# Side chain swaps in an antibody against an RNA methyltransferase

The target is an RNA methyltransferase from Actinomycetes, possibly just one domain of it.

Target sequence: MVVLDPPRAGAGRKTVEHLSSLGARRIAYVACDPAALARDLAYFRDGGYRVRTLRVFDLFPMTHHVECVAILEPAEKGR

Starting antibody Fv: VH: QVQLVESGGGVVQPGRSLRLSCAASGFTYEIILDHWVRQTTGKGLEWVAIIIEFIDFTYYADSVKGRLTISRDNSKNTLYLQMNSLRVEDTALYYCAREVKDGETLEIVMAIWGQGTMVTVSS VL: DIQMTQSPSTLSASVGDRVTITCRASQSVDDLLAWYQQKPGKAPNLLIYKASSLQSGVPSRFSGSGSGTEFTLTISSLQPDDFATYYCQQSYYRWTFGQGTRVEIK

The predicted pose of the binder on its target:
């Protein structure tokens, strides 16, 4: 399993493309912002990964921040 | 090419509800990242909500959380904004917008916007 | 939230002028900054994303620069079609827009 905890801006397209090419069976992706989450998950989908599970945590309630942990896996045939 | 058309705006009293629709046409993408953005003369452009359709994730601006709900009906290719407990400060022109992949750089950008639908909340 | 402040709020210019609009963020947004043009009665139109990347179909007289907290939109030679309001928008932490800069005919 590969664990990816990118900066707040996210991993970005090129980093996600590179990670997708490595063929990991599982990627744990951590995001602290919905904008970074939206972009990076779209890039992973283009890279042939699907979201197996998504968990949303309110780890810092006084700051109104949320953490999201997405478990990604290679998409099956046809996806 | 995707086109977005909003509808359902109108004039309502404070405390009432309204549902906005955003119909998409020309859609061929598998990934849907849709937003509501509103505009007033006083506050300008204000982001309202996102739906990341393929993981069923929604997120809201603090000013609307608990009162507005973004959703999508994929069978109708339509985005919704359910607006409850409306306040005078919710008066705005409401746009739907979609993030799409740029054909040259492959970056995800908020490039597709509808024309807007006007919501007026007045007592 | 990250506050985005544009200057000037209004700018009077003539056709052919070089126009510069500044956007300041209350904290670093890296290069996750977009510029939009909006004409009356129309939706915002994306011009620049990632601070300096030109959206397809946008004239090359538009350019963007900056990173961190300071960003600039430049129109090298103002055309009649460029009289509009311009907004910056960050996507580093949620989404926030600048208050807009109205470019009007002198």
């Amino acid at each position: 399993m590969v664990v990816l905890d990118p900066p707040r801006a996210g991993a970005g397209r090129k980093t996600v493309e590179h990670l997708s090419s490595l063929g990991a069976r599982r990627i744990a992706y951590v995001a602290c912002d919905p904008a970074a989450l939206a972009r990076d998950l779209a890039y992973f989908r283009d890279g042939g990964y699907r979201v197996r599970t998504l968990r949303v945590f309110d780890l810092f309630p006084m700051t109104h921040h949320v953490e999201c942990v997405a478990i990604l896996e290679p998409a099956e045939k046809g996806r | 090419q995707v086109q977005l058309v909003e509808s359902g705006g109108g004039v309502v009293q404070p405390g009432r509800s309204l549902r906005l629709s955003c119909a998409a046409s020309g859609f061929t993408y598998e990934i849907i990242l849709d937003h509501w953005v509103r505009q007033t003369t006083g506050k300008g452009l204000e982001w309202v909500a996102i739906i990341i359709e393929f993981i069923d994730f929604t997120y809201y601006a603090d000013s609307v959380k608990g009162r507005l709900t973004i959703s999508r009906d994929n069978s109708k290719n339509t985005l919704y904004l359910q607006m409850n407990s409306l306040r005078v400060e919710d008066t705005a022109l409401y746009y739907c917008a979609r993030e799409v992949k740029d054909g040259e750089t492959l970056e995800i950008v908020m490039a597709i916007w509808g024309q807007g639908t006007m919501v007026t909340v007045s007592s | 939230d990250i506050q985005m402040t544009q200057s000037p709020s209004t700018l009077s210019a003539s056709v052919g002028d070089r126009v510069t609009i500044t956007c300041r963020a209350s904290q670093s947004v890296d290069d996750l900054l977009a510029w939009y043009q909006q004409k009356p009665g129309k939706a915002p139109n994306l011009l620049i994303y990632k601070a300096s990347s030109l959206q397809s179909g946008v004239p090359s007289r538009f350019s963007g620069s900056g990173s961190g907290t300071e960003f600039t939109l430049t129109i090298s030679s103002l055309q009649p079609d460029d009289f509009a309001t311009y907004y910056c928008q960050q996507s580093y932490y949620r989404w926030t827009f600048g208050q807009g800069t109205r470019v009007e005919i002198k």

Every structure and binding effect here is a computational best guess, and none has been measured.

## 1. Would H:Thr105 to Trp plus H:Glu107 to Trp be preferred over the starting design?

No, the starting design is predicted to bind far better. (H: and L: mark the heavy and light chains, each numbered sequentially; target residues have no prefix.)

In CDR-H3, H:Thr105 hydrogen-bonds to Arg13 through a backbone contact, while H:Glu107 forms a salt bridge with Arg13 and a hydrogen bond with Tyr43. The mutant has no reliable pose. Trading an acid for two bulky rings probably undoes this polar anchor.

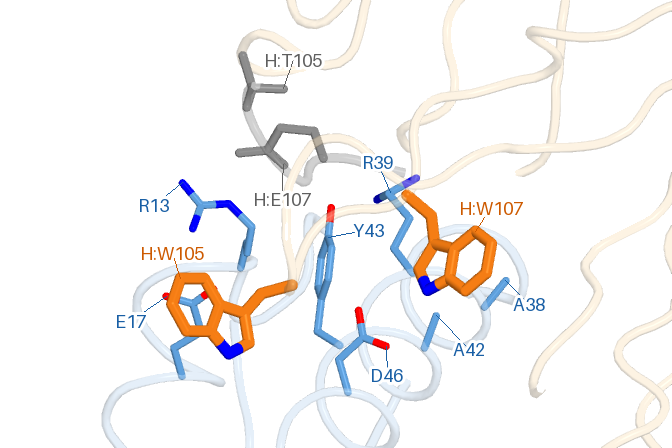
H:Thr105 to Trp and H:Glu107 to Trp laid onto the earlier pose near Arg13 and Tyr43, with old side chains gray, new ones orange and target residues blue. In every panel, a dashed line is a polar contact in that particular model; only those that persist from model to model count as bonds in the text.

## 2. Do H:Leu106 to Gly and L:Tyr93 to Ser benefit binding?

Yes, binding is predicted to improve, and this mutant becomes the parent, the base for further swaps.

H:Leu106 rests against Arg13, which glycine only grazes. L:Tyr93 in CDR-L3 brushes Arg8, Thr63 and His64, while serine brushes just Arg8. Next door, L:Arg94 gains contact with His64, though H:Ile31 loses Arg45. Shedding bulk may let the loops settle, but neither swap can claim the credit alone.

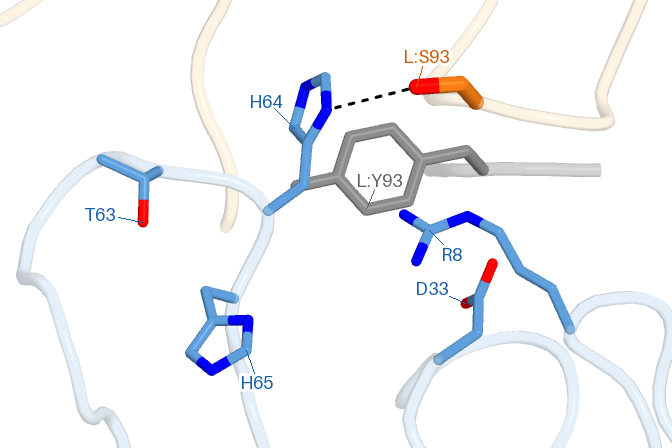
L:Tyr93 to Ser beside Arg8, Thr63 and His64.

## 3. Should H:Leu33 to Trp with L:Ser93 to Gly be avoided?

Yes, predicted binding drops sharply.

H:Leu33 in CDR-H1 sits against Ala38 on a target helix, while L:Ser93 hardly reaches Arg8. The mutant finds no dependable placement. An alanine lets the binder come close to the helix, so tryptophan may simply not fit. Glycine could also loosen CDR-L3.

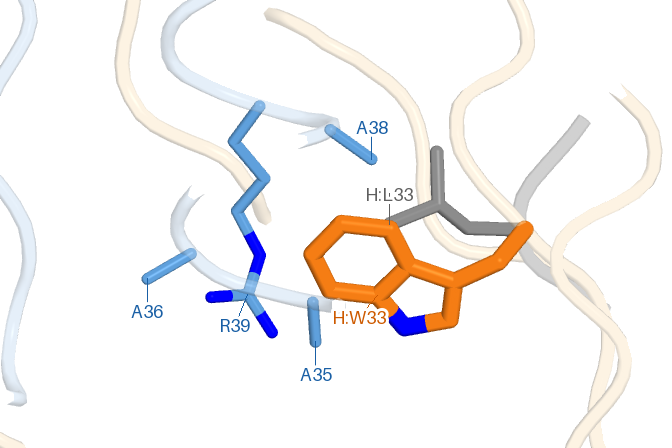
H:Leu33 to Trp laid onto the earlier pose near Ala38 and Arg39.

## 4. Is H:Leu33 to Phe with L:Tyr92 to Pro worth it?

Probably not, as a large fall in binding is predicted.

H:Phe33 keeps Ala38 and adds Arg39, but CDR-H2 loses contacts with Pro34 and Val66. L:Tyr92 lies against Arg8 and makes a backbone hydrogen bond to it; proline touches Ala9 instead. Although L:Gln27 picks up a bond to Arg8, the larger ring at H:33 or the rigid proline seems to cost more.

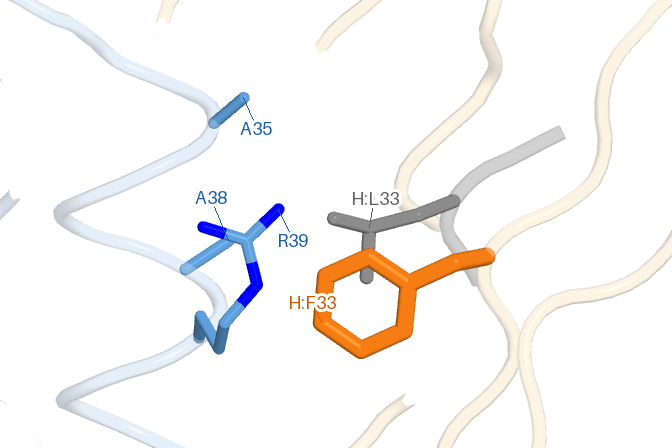
H:Leu33 to Phe beside Ala35, Ala38 and Arg39.

## 5. Is H:Glu30 to Asp with H:Tyr59 to Phe worth pursuing?

Yes, it is predicted to bind better and takes over as the parent.

H:Glu30 only skims Arg45, and aspartate makes no lasting contact. In CDR-H2, the ring at H:59 moves from His64 to Pro34 and Val66, nonpolar partners that plausibly suit a ring without a hydroxyl. The whole pose shifts too. H:Ile52 and H:Ile55 leave Pro34 and reach Leu37 and Leu41 respectively, and H:Ile31 regains Arg45.

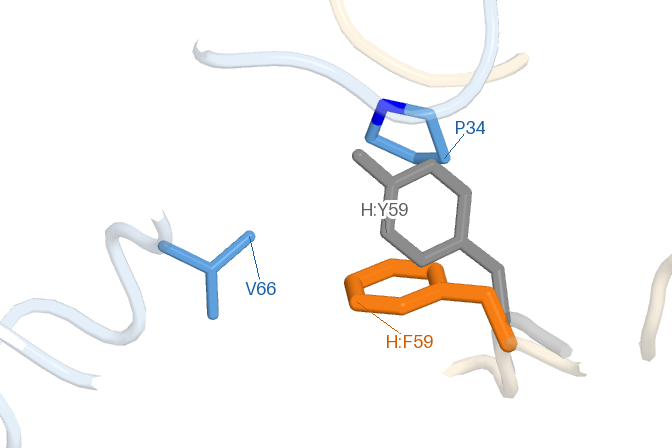
H:Tyr59 to Phe near Pro34 and Val66, with the old binder laid onto the new pose.

## 6. Is H:Tyr29 to Trp with L:Ser93 to Leu a gain or a loss?

Seemingly neither. Predicted binding is about level, so the parent stays.

H:Tyr29 just reaches Asp46, whereas tryptophan hydrogen-bonds to it and leans on both Asp46 and Ala42. L:Leu93 turns serine's faint touch on Arg8 into real packing. These added contacts do not explain the flat result.

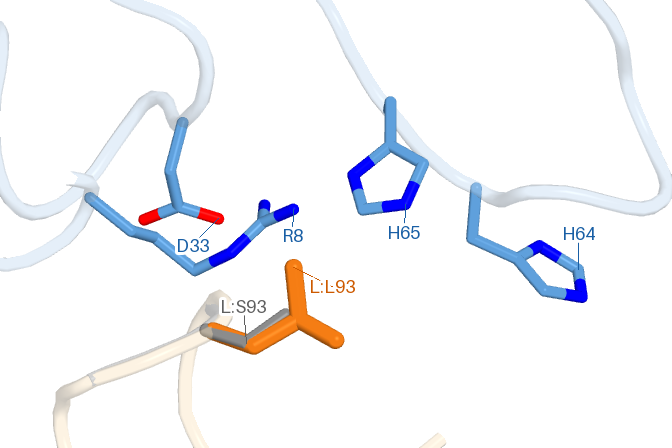
L:Ser93 to Leu near Arg8 and Asp33.

## 7. Would H:Ile52 to Arg plus L:Arg94 to Lys be preferred over the parent?

No, the parent is expected to bind much better.

H:Ile52 covers Leu37 and Ala38. Arginine gives up both and brings its positive charge near Arg45, which likely repels it, while H:Phe54 loses Leu41 and Arg45. L:Lys94 keeps the contacts with Asp33 and Pro34 but lacks arginine's hydrogen bond to the His64 backbone.

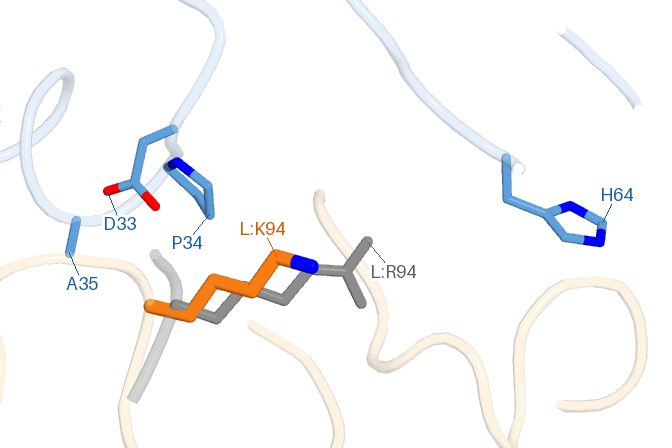
L:Arg94 to Lys beside Asp33, Pro34 and His64.

## 8. Do H:Phe57 to Met and H:Lys101 to Ser help binding?

No, the prediction is a heavy loss.

H:Phe57 spans a hydrophobic patch formed by Leu37 on the helix and Leu54, Val56 and Cys68 on the strands. The slimmer methionine keeps only Val56. In CDR-H3, serine loses the salt bridge from H:Lys101 to Asp46 and finds no stable partner. Either loss could be costly.

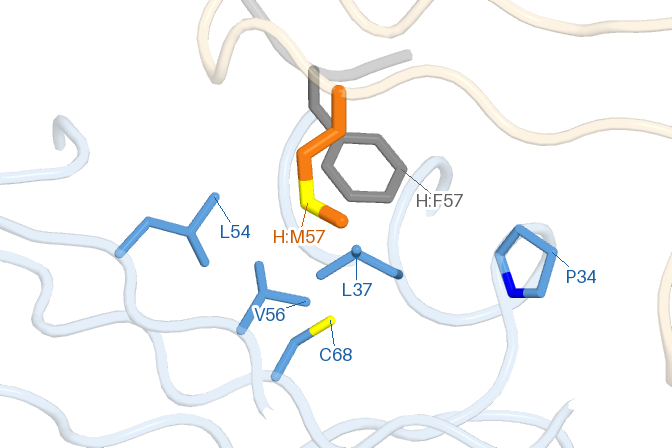
H:Phe57 to Met among Leu37, Leu54, Val56 and Cys68.

## 9. Should H:Ile52 to Leu with L:Leu32 to Phe be avoided?

Yes, binding is predicted to weaken.

H:Leu52 holds Ala38 but lets go of Leu37. In CDR-L1, L:Leu32 touches both Ala9 and Arg39, and phenylalanine keeps only Arg39. H:Leu33 and H:Ile55 also lose contacts with the helix. Both swaps remain hydrophobic, which suggests that shape matters here.

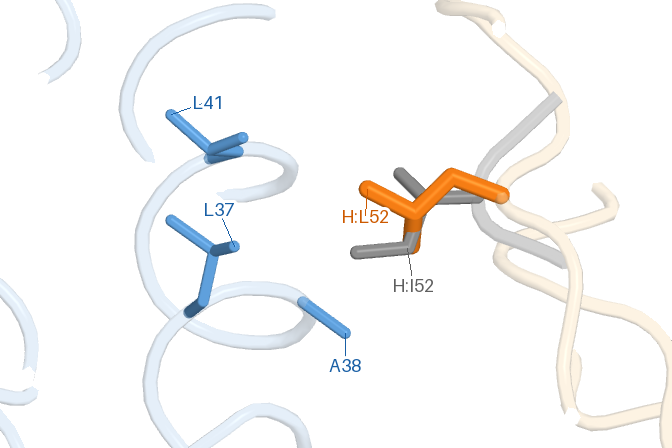
H:Ile52 to Leu beside Leu37, Ala38 and Leu41.

## 10. Is H:Ile108 to Glu with L:Ser91 to Asn worth a try?

Probably not, since predicted binding falls steeply.

H:Ile108 in CDR-H3 nestles against Ala42 and Tyr43, with a backbone hydrogen bond to the latter. L:Ser91 in CDR-L3 hydrogen-bonds to Arg39. The mutant's pose is too uncertain to read, but glutamate would put a charge on a nonpolar surface, and asparagine may be too large for serine's spot.

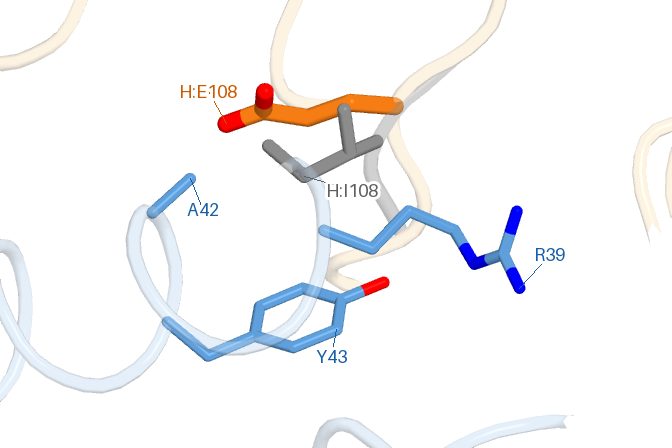
H:Ile108 to Glu laid onto the earlier pose near Arg39, Ala42 and Tyr43.

## 11. Is H:Ile52 to Val with H:Ile108 to Leu worth pursuing?

No, it is predicted to bind worse.

The shorter H:Val52 retains Ala38 but misses Leu37, as leucine and arginine do. H:Leu108 stays on Tyr43 but trades Ala42 for Arg39. Meanwhile L:Leu32 loses its packing on Arg39 and L:Ser91 loses a hydrogen bond to it, so the new leucine may be crowding the light chain's partner.

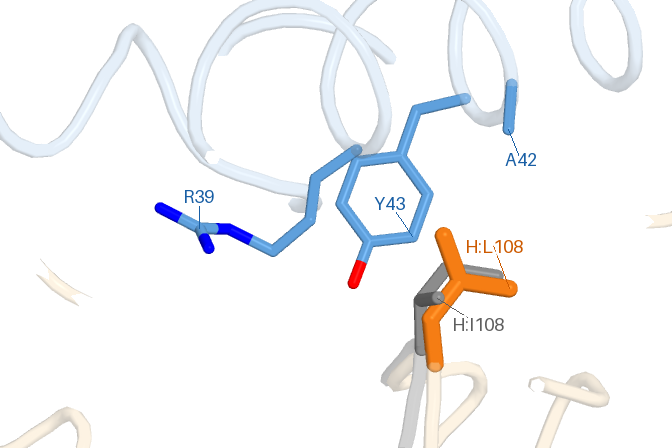
H:Ile108 to Leu beside Arg39, Ala42 and Tyr43.

## 12. Is H:Leu33 to Glu with H:Phe59 to Leu a gain or a loss?

Seemingly a loss, and a large one in the prediction.

The parent covers Ala38 with H:Leu33, and Pro34 and Val66 with H:Phe59. No trustworthy pose emerges for the mutant. Alanine offers a glutamate nothing to pair with, and leucine may cover less surface than the ring it replaces.

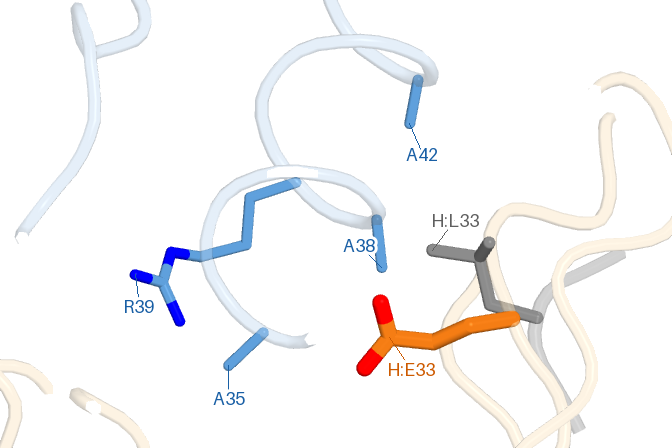
H:Leu33 to Glu laid onto the earlier pose near Ala38 and Arg39.

## 13. Would H:Ile31 to Leu plus L:Ser93 to Tyr be preferred over the parent?

No, the parent's predicted binding is far stronger.

H:Ile31 in CDR-H1 meets Ala42 and Arg45, and leucine here keeps only Ala42. L:Tyr93 presses on His64 and His65, where serine merely brushes Arg8 and Asp33. The pose shifts, taking H:Ile52 off Leu37 and Ala38, and H:Ile55 off Leu41. The tyrosine may be levering the binder out of place, though this pair cannot show that.

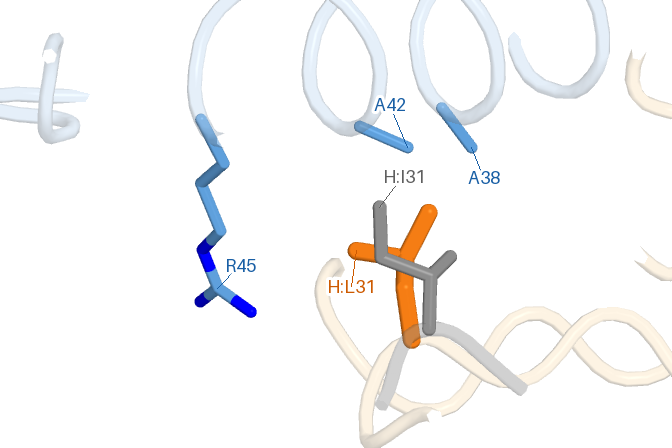
H:Ile31 to Leu near Ala42 and Arg45, with the old binder laid onto the new pose.

## 14. Are H:Leu33 to Pro and H:Phe54 to Leu beneficial?

No, they are predicted to be very detrimental.

H:Pro33 still meets Ala38, though proline may distort the backbone. H:Phe54 in CDR-H2 lies across Leu41 and Arg45, while leucine scarcely reaches Leu41. Neighboring H:Ile52 and H:Ile55 lose Leu37 and Leu41, suggesting a looser hold on the helix.

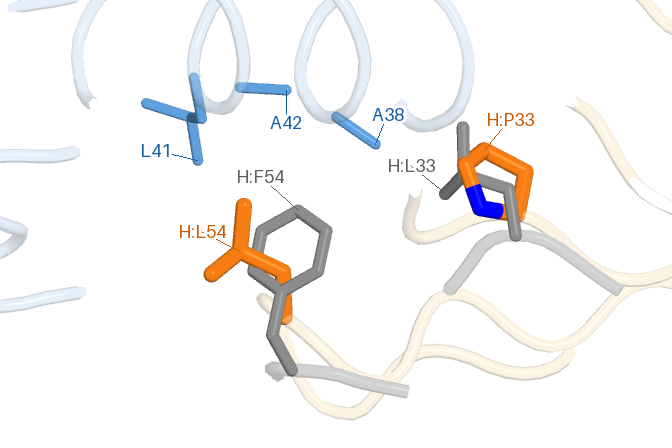
H:Phe54 to Leu and H:Leu33 to Pro near Ala38, Leu41 and Ala42, with the old binder laid onto the new pose.

## 15. Should H:Lys101 to His with L:Tyr92 to Trp be avoided?

Yes, expected binding drops a long way.

H:Lys101 pairs with Asp46, and L:Tyr92 rests on the loop residues Arg8 and Ala9. The mutant cannot be placed with confidence. Histidine is shorter than lysine and mostly neutral, so it probably forfeits the salt bridge, and tryptophan may overfill the space by the loop.

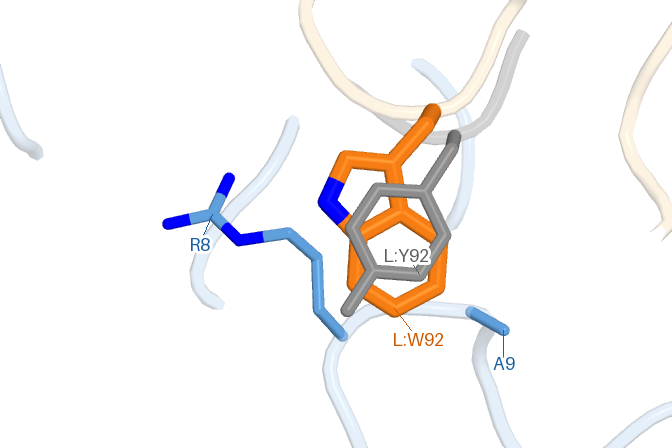
L:Tyr92 to Trp laid onto the earlier pose near Arg8 and Ala9.

## 16. Is H:Ile31 to Leu with H:Ile55 to Val worth it?

Probably, yes. A gain in binding is predicted, and both swaps are kept.

H:Leu31 holds both Ala42 and Arg45 this time. H:Val55 keeps isoleucine's partners, Leu41, Val51 and Leu54, and H:Phe57 adds Pro34. A smaller side chain may let CDR-H2 sit more snugly, but the contacts change too little to say. Since H:Leu31 is tolerated here, L:Tyr93 is the likelier culprit in mutant 13.

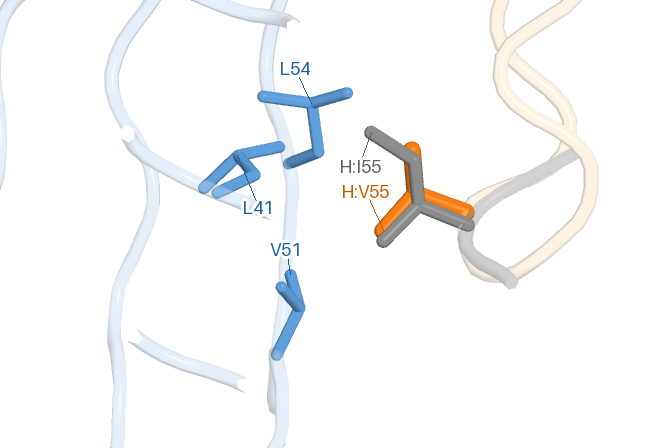
H:Ile55 to Val beside Leu41, Val51 and Leu54.

## What this target wants

Mutant 16 is the best design overall, predicted to bind far better than the start and with a confidently modelled interface. It carries the swaps from mutants 2, 5 and 16.

Final sequence: VH: QVQLVESGGGVVQPGRSLRLSCAASGFTYDLILDHWVRQTTGKGLEWVAIIIEFVDFTFYADSVKGRLTISRDNSKNTLYLQMNSLRVEDTALYYCAREVKDGETGEIVMAIWGQGTMVTVSS VL: DIQMTQSPSTLSASVGDRVTITCRASQSVDDLLAWYQQKPGKAPNLLIYKASSLQSGVPSRFSGSGSGTEFTLTISSLQPDDFATYYCQQSYSRWTFGQGTRVEIK

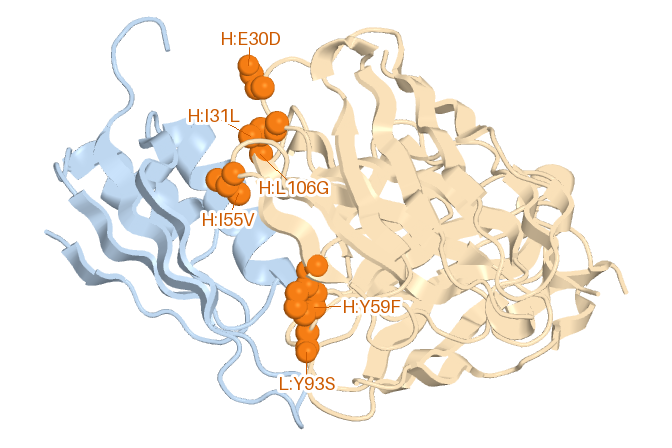
The final complex, with the target pale blue, the binder pale orange and side chains that differ from the start as orange spheres.

Because the swaps come in pairs, lessons about single positions are inferences. The predictions favor close-fitting hydrophobic side chains along the helix from Pro34 to Asp46 and on the adjoining strands. That means leucine at H:33 over Ala38, isoleucine at H:52 to reach Leu37, and isoleucine at H:108 against Ala42 and Tyr43. Phenylalanines at H:54, H:57 and H:59 cover the broader patches, with H:Leu31 and H:Val55 alongside.

Around that core, they favor keeping H:Lys101 opposite Asp46 and H:Glu107 by Arg13 and Tyr43. On the light chain, L:Leu32 and L:Ser91 hold Arg39, L:Tyr92 covers Arg8 and Ala9, L:Arg94 bonds to Asp33 and His64, and L:Trp95 rests on Pro34 and Ala35.

They weigh against charges at H:33, H:52 or H:108, large rings or proline at H:33, trimming the rings at H:54 and H:57, and giving up either salt bridge. Tyrosine at L:93 looks unhelpful, although leucine seems tolerated. Extra bulk brings no predicted gain here, while every improving pair makes at least one side chain smaller.